Mutations in a minibinder against a putative ribose 5-phosphate isomerase B

A loop aspartate, met by both an arginine and an asparagine of the starting binder, marked the site on the target, a putative bacterial ribose 5-phosphate isomerase B. All structures and binding effects described here were predicted by computation, and none was measured.

Target sequence: MKISIASDHAGFEFNKKLKDYLESQGHEVQSFGCEGLDSCDYPDFGIPAAKTVSTGEADRAILVCNNGIGMSMLANKLDGILAALVYSEETARMTRQHHGSNVLCLGAAQFSEDELLAFIKAWMETEFEGGRHGRRIGKVQDLDA

Starting minibinder, 74 residues: MSEKEKERENARRLIRNQLKIQEGEMKDPDPKKAKKALKKFLKRMKKIIKKIVPEEDLEEAVEIIYEVVKEALR

Predicted starting complex, target first:
């Protein structure tokens, strides 16, 4: 898959490990920043990354900040985005199974790197279930302009 | 890759990913529900395609939709 990744300063170090992990799994990865530990504004990086999913330049995006909440808010404002903030392997699996999410939002300050990678693995490996879930998420997609 | 080739690749990716969301409803054993789902898919594809291709390229966009749907039905 083509995957866009972005973080603010809180996710900077994790994003380097994330890129290596995804590439080791055979994915093409584009990083949108940020570039260091100095305080930065998460929308400057999250918005360009999420836009690649909206336009079809990427299949998915993974957006990392302190708690992931701001990334989820900004991503869901873009057409064609179904962004999910997750906090367990179970919610990472369920948002794929039930919502078909295409953007994953993570809090680097909330979990260990091993936990975050486990959430990402579950999210990347889980397929959309379809059926009634397709009908339900279609109502959400109908809000797009 | 040329700009036109990138545009085609992006369109194909969007259509394929959207089809994964809606294909289950389009395969509903109730033909009335399956037809409704197909119409909804085509309406959504029209909206997506108009955002990413110029009007003069719309015939190519229809060809891309056909290719992606044909592959999914194999």
């Amino acid at each position: 898959m083509k995957i866009s990744i972005a973080s603010d300063h809180a996710g900077f170090e994790f994003n380097k490990k994330l890129k290596d992990y995804l590439e080791s799994q055979g994915h093409e990865v584009q990083s949108f920043g940020c570039e260091g530990l100095d305080s930065c504004d998460y929308p400057d990086f999250g918005i360009p990354a999420a836009k690649t999913v909206s336009t079809g330049e990427a299949d998915r995006a993974i957006l990392v900040c302190n708690n992931g909440i701001g990334m989820s808010m900004l991503a869901n404002k873009l057409d064609g985005i179904l962004a999910a903030l997750v906090y367990s392997e179970e919610t990472a699996r369920m948002t794929r199974q039930h919502h078909g999410s295409n953007v994953l939002c993570l809090g680097a300050a909330q979990f260990s790197e091993d936990e975050l990678l486990a959430f990402i693995k579950a999210w990347m490996e889980t397929e959309f279930e379809g059926g009634r879930h397709g009908r339900r998420i279609g109502k959400v997609q109908d809000l797009d302009a | 890759m040329s700009e036109k080739e990138k545009e085609r690749e992006n369109a194909r990716r969007l259509i394929r990913n959207q089809l994964k969301i809606q294909e289950g409803e389009m395969k509903d054993p109730d033909p009335k529900k399956a037809k409704k789902a197909l119409k909804k898919f085509l309406k959504r594809m029209k909206k997506i395609i108009k955002k990413i291709v110029p009007e003069e390229d719309l015939e190519e966009a229809v060809e891309i939709i056909y290719e992606v749907v044909k592959e999914a039905l194999r």

That aspartate was D59. Binder helix 1 ran from the target's T55–D59 stretch toward F128 and Q141, while helix 2 presented basic side chains to target D79 and the acidic C-terminal segment, D142–A145. Each mutant was made from and compared with the working design, meaning the best so far, which at first was the starting sequence.

(1) I52Y, in helix 2, left computed binding about the same. The isoleucine had only grazed target T55, whereas the tyrosine lay against S54 and T55. The added contact brought no evident gain, and I52 was retained.

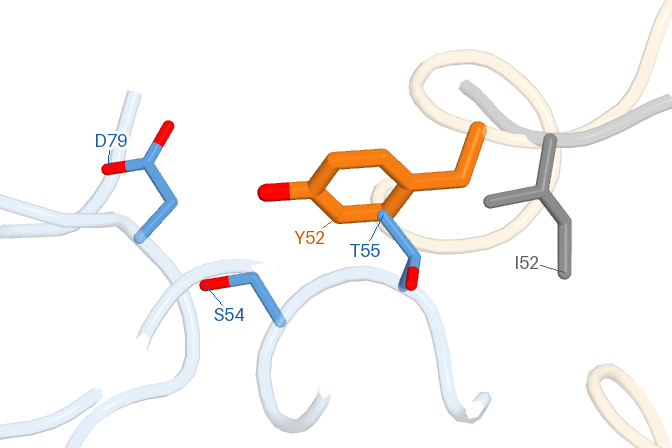
I52Y beside target S54, T55 and D79, with the old side chain gray, the new one orange and target residues blue. In every panel, a dashed line is a polar contact in that particular model; the text goes by what most predictions agree on, which may be fewer bonds.

(2) With K51Y, in helix 2, computed binding went down sharply. The lysine had formed a salt bridge with target D79 and a hydrogen bond to the A145 backbone, and the mutant could not be placed reliably. Removing a positive charge from this acidic patch was the likely cause.

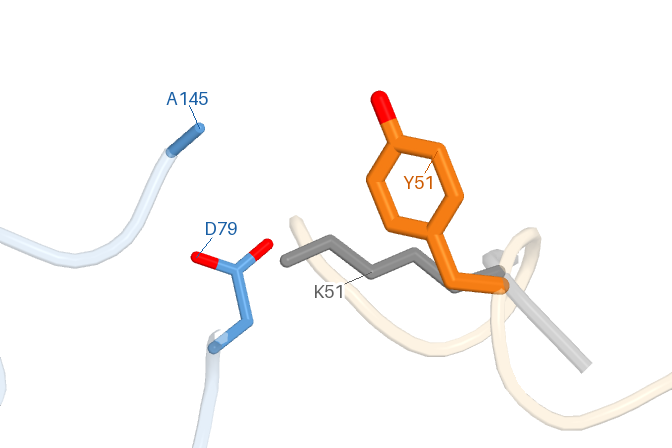
K51Y laid onto the earlier design's pose, with target D79 and A145.

(3) N17K, in helix 1, lowered computed binding. The asparagine had hydrogen-bonded to target D59, and with lysine no dependable binding arrangement emerged. Although lysine can pair with aspartate, its length may have been unsuited to this spacing.

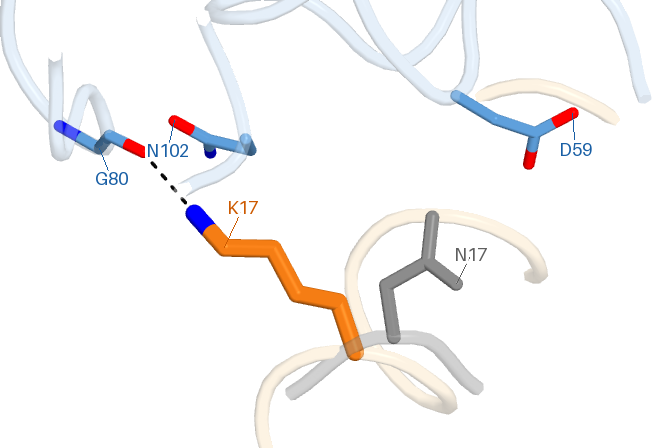
N17K with target D59, G80 and N102.

(4) Computed binding fell with K47E, in helix 2. The lysine had donated hydrogen bonds to the backbone of target D144 and A145, while the mutant's position was uncertain. A carboxylate here was probably repelled by the target's acidic end.

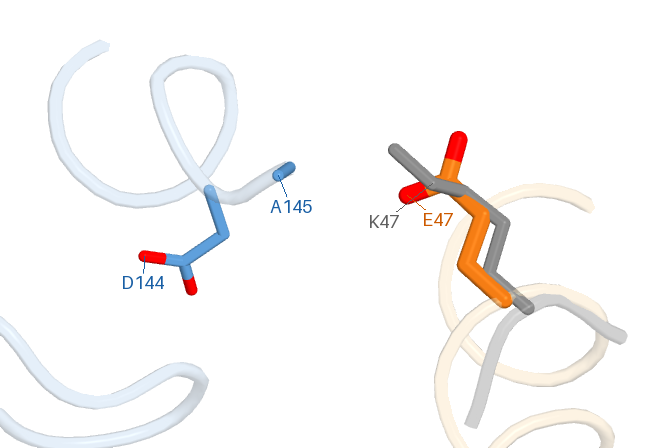
K47E near target D144 and A145.

(5) R13K, in helix 1, sent computed binding far down. The arginine had made a salt bridge with target D59, hydrogen-bonded to the G56 backbone and rested against E57, A58, D59 and the like-charged K2. The mutant gave no trustworthy complex. Since lysine preserved the charge, the reach and flat, hydrogen-bonding guanidinium group of arginine appeared to matter.

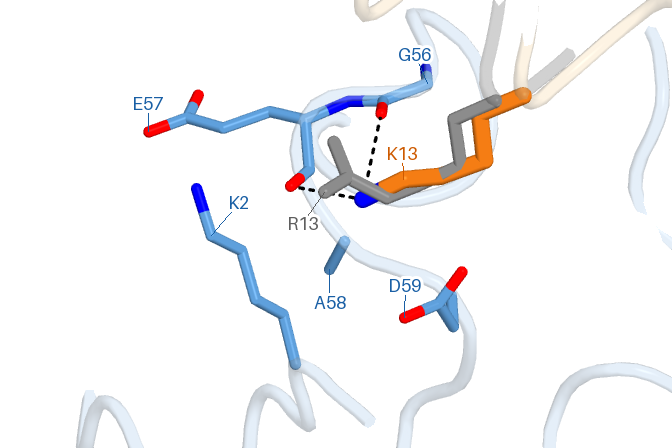
R13K among target K2, G56, E57, A58 and D59.

(6) With Q18N, in helix 1, computed binding went up. The glutamine had hydrogen-bonded to target Q141, which the shorter asparagine scarcely reached. Binder Q22 now bonded to Q141 instead, and binder I21 gained packing against target G100 and I137, although R13 lost its packing on target E57 and K47 its bond to the D144 backbone. The shorter side chain may have let neighboring residues settle more favorably. This mutant became the working design.

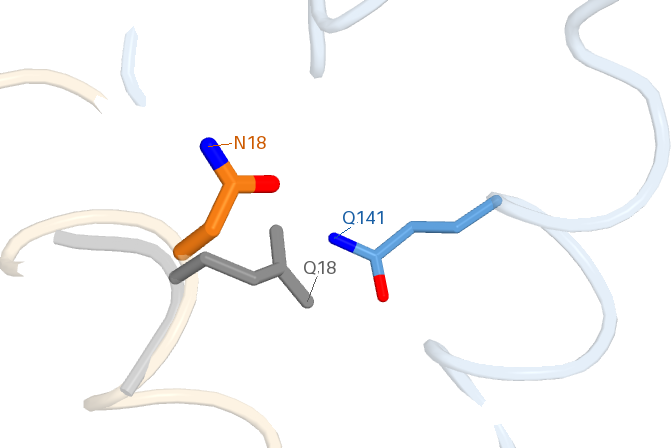
Q18N with target Q141.

(7) N10Q, in helix 1, brought computed binding down. Both amides lay against target G56 and E57, so the local contacts did not explain the result. Farther away, binder Q22 traded its hydrogen bond with target Q141 for one to the G138 backbone, K47 lost its bond to target A145, and I21 gained contact with target L82 and Q141.

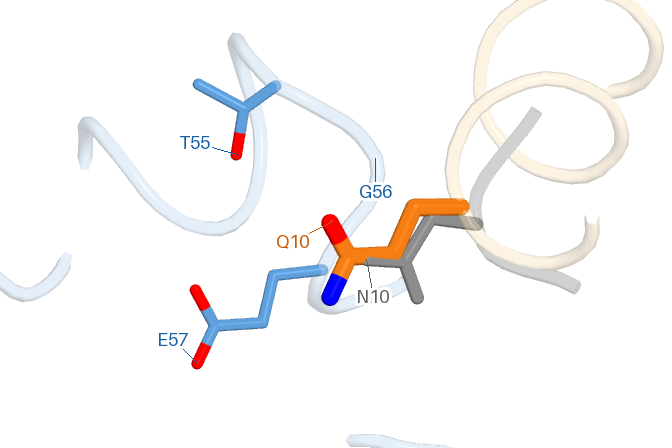
N10Q beside target T55, G56 and E57.

(8) Computed binding declined with L14K, in helix 1. The leucine had covered target T55 and G56; the lysine stayed against G56 and hydrogen-bonded to the backbone of V53 and S54. Binder R13 and N18 also gained hydrogen bonds, but K40 lost its salt bridge with target D142 and R44 its packing on Q141. These losses, or the cost of partly burying a charge, may have outweighed the new bonds.

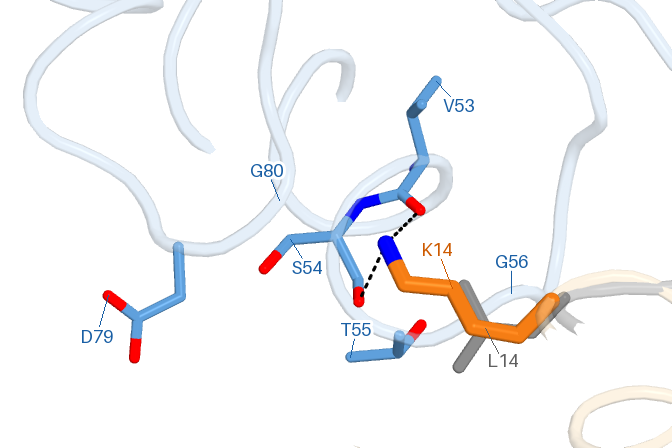
L14K with target V53, S54, T55 and G56.

(9) L14T made little difference to computed binding. The smaller threonine only brushed target T55 and G56, while binder R44 gained a salt bridge with target D144. Either the leucine's packing was dispensable or the new bridge offset its loss. L14 was kept.

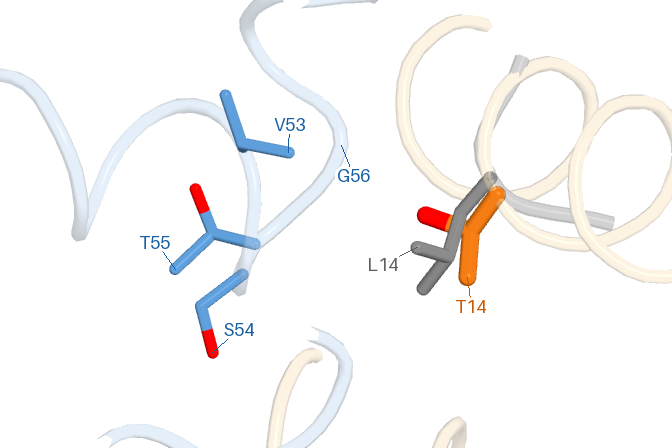
L14T near target V53, S54, T55 and G56.

(10) With N17D, computed binding dropped steeply. Aspartate resembles asparagine in shape but lacks the amide donor that had bonded to target D59, and the mutant found no well-defined placement. Repulsion between the carboxylates probably added to the loss.

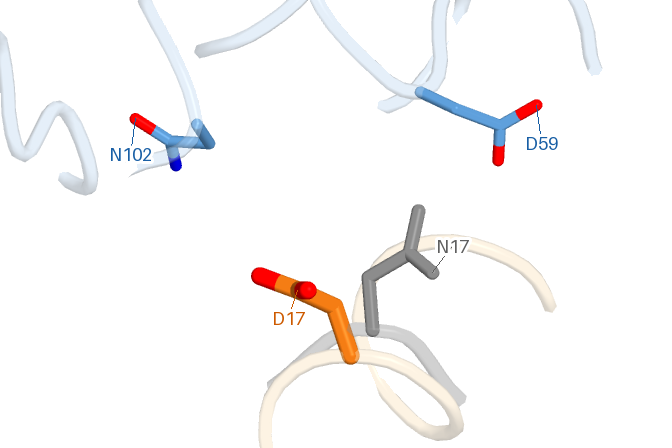
N17D with target D59 and N102.

(11) Computed binding held roughly level with K47M. The methionine still lay against target A145 but gave up the backbone hydrogen bond. Binder Q22 exchanged its bond to target Q141 for packing on G138 and Q141, and I21 also reached Q141. Taken with K47E, this suggested that the position could do without a positive charge but disfavored a negative one. The mutation was not carried forward.

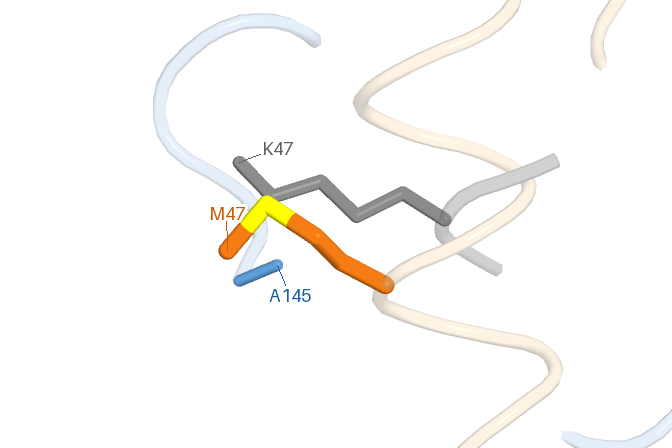
K47M beside target A145.

(12) G24K, in helix 1, raised computed binding. The glycine had made no lasting contact with the target, whereas the lysine reached a target loop, hydrogen-bonding to the E129 backbone and resting on G130. This extension of the interface probably helped, and replacing glycine may also have steadied the helix. G24K joined Q18N in the working design.

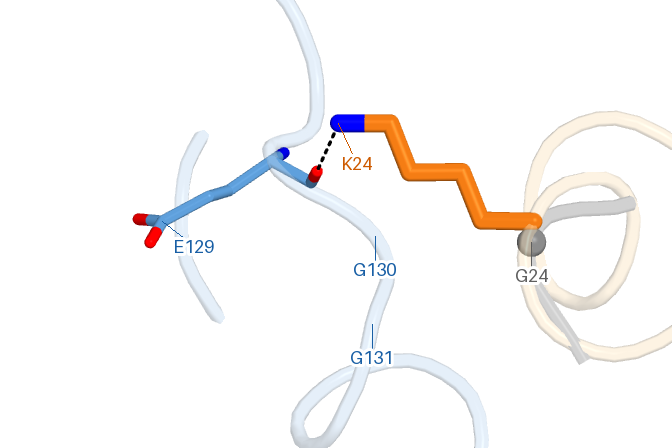
G24K with target E129, G130 and G131.

(13) E25M, in helix 1, reduced computed binding. The glutamate had lain against target R135 and hydrogen-bonded to its backbone; the methionine touched G134 and R135 without that bond. Nonpolar contact apparently could not replace a carboxylate at the start of a target helix, where exposed backbone NH groups favor an acceptor.

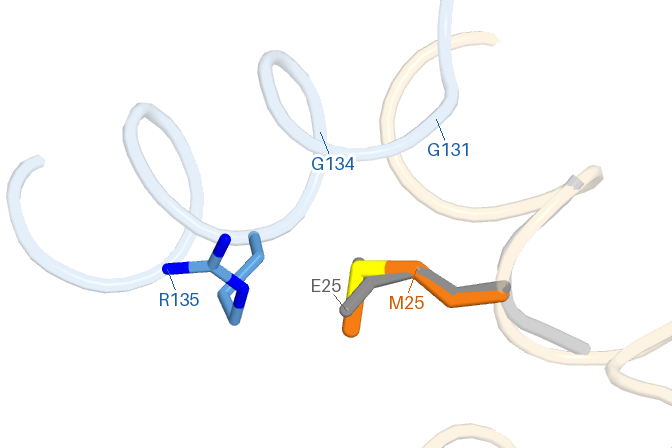
E25M near target G131, G134 and R135.

(14) Computed binding went far down with N17M. Methionine had no donor to replace the asparagine's hydrogen bond with target D59, and the complex could not be modelled with confidence. A nonpolar side chain probably left the carboxylate poorly satisfied.

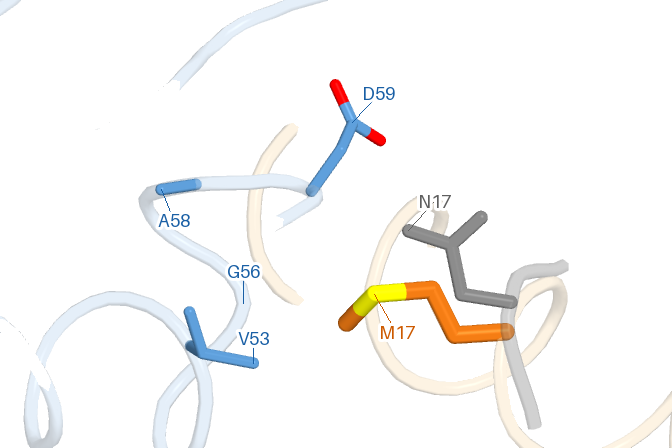
N17M among target V53, G56, A58 and D59.

(15) With K24L, computed binding went down. The leucine kept the contact with target G130 but lost the hydrogen bond to the E129 backbone, and a new salt bridge from binder R44 to target D144 did not compensate. Because leucine also favors helices, the lysine's polar tip seemed to contribute in its own right.

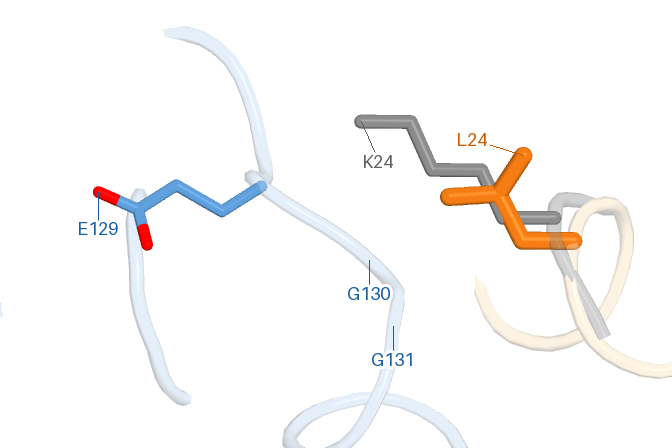
K24L beside target E129, G130 and G131.

(16) N17F caused a large fall in computed binding. The ring packed against target L82 and N102 in place of the hydrogen bond to D59. Binder N18 gained a bond to target Q141 as R44 lost its own, and R13 no longer rested on target K2. Hydrophobic packing appeared to be a poor substitute for a polar partner to D59.

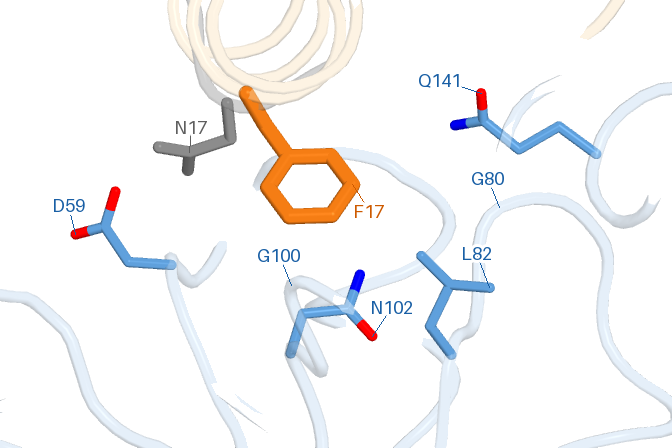
N17F with target D59, L82, N102 and Q141.

(17) Computed binding decreased with N17R. Instead of bonding to target D59, the arginine hydrogen-bonded to the backbone of V53 and A58 and lay against V53. Binder N18 bonded to target Q141, while R44 switched its polar contacts from Q141 to G138 and D142. Arginine and lysine cost less here than aspartate, methionine or phenylalanine, perhaps because a positive charge near D59 partly made up for a poor fit.

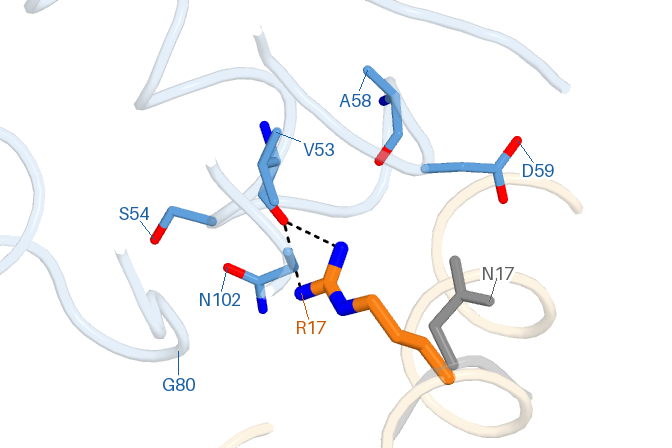
N17R among target V53, S54, A58 and D59.

(18) I48R, in helix 2, moved computed binding up. The isoleucine had had no stable target contact, but the arginine reached the S54 backbone with a hydrogen bond and lay against D79. Binder R13, N18 and R44 gained hydrogen bonds to target E57, Q141 and G138, respectively, while K40 lost its bridge to D142 and R44 its bond to Q141. A long, positive donor plausibly suited this gap beside an acidic residue. The mutation was adopted.

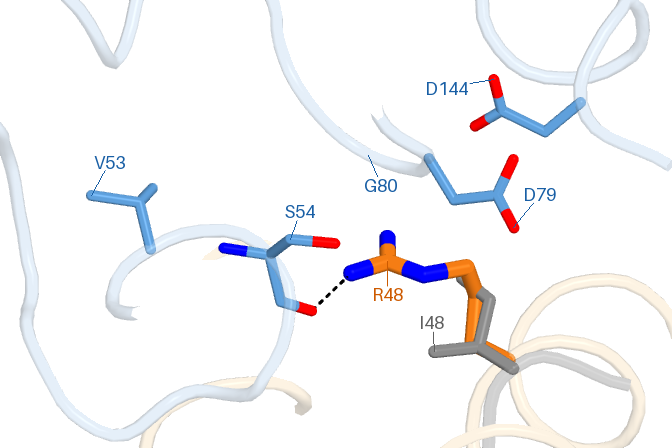
I48R with target V53, S54, D79, G80 and D144.

The best design overall carried Q18N, G24K and I48R. Its computed binding was far above that of the starting sequence, and its interface was predicted with confidence.

Final sequence: MSEKEKERENARRLIRNNLKIQEKEMKDPDPKKAKKALKKFLKRMKKRIKKIVPEEDLEEAVEIIYEVVKEALR

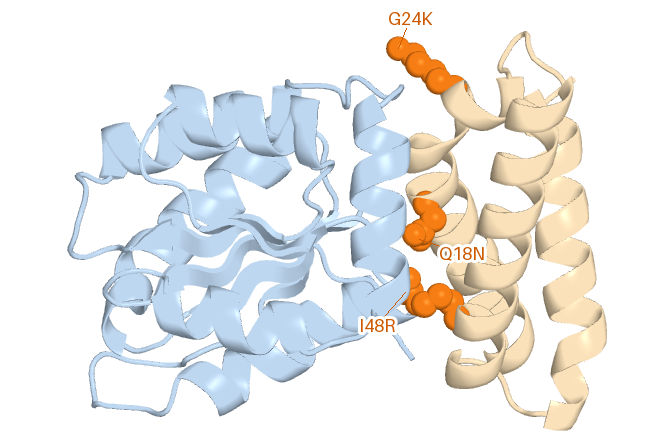
The whole final complex, with the target pale blue, the binder pale orange and side chains that differ from the start as orange spheres.

Overall, the predictions favored a binder that met the target's acidic residues and exposed backbone with polar side chains of the right length. The most sensitive binder positions were R13 and N17, facing target D59, and K51, facing target D79. Position 13 preferred arginine even to lysine, position 17 preferred its short, neutral amide to every replacement tried, and position 51 preferred lysine to tyrosine. Around these, the predictions favored long basic side chains at 24 and 48 and glutamate at 25, all bonding to target backbone, and asparagine over glutamine at 10 and 18. Binder I21, Q22 and R44 also lined the interface but were never mutated.

Threonine at 14, methionine at 47 and tyrosine at 52 were tolerated without gain. The changes to avoid, as judged by computed binding, were an acidic residue at 17 or 47, lysine at 14, and the exchange of a hydrogen bond for nonpolar bulk at 17, 24 or 25.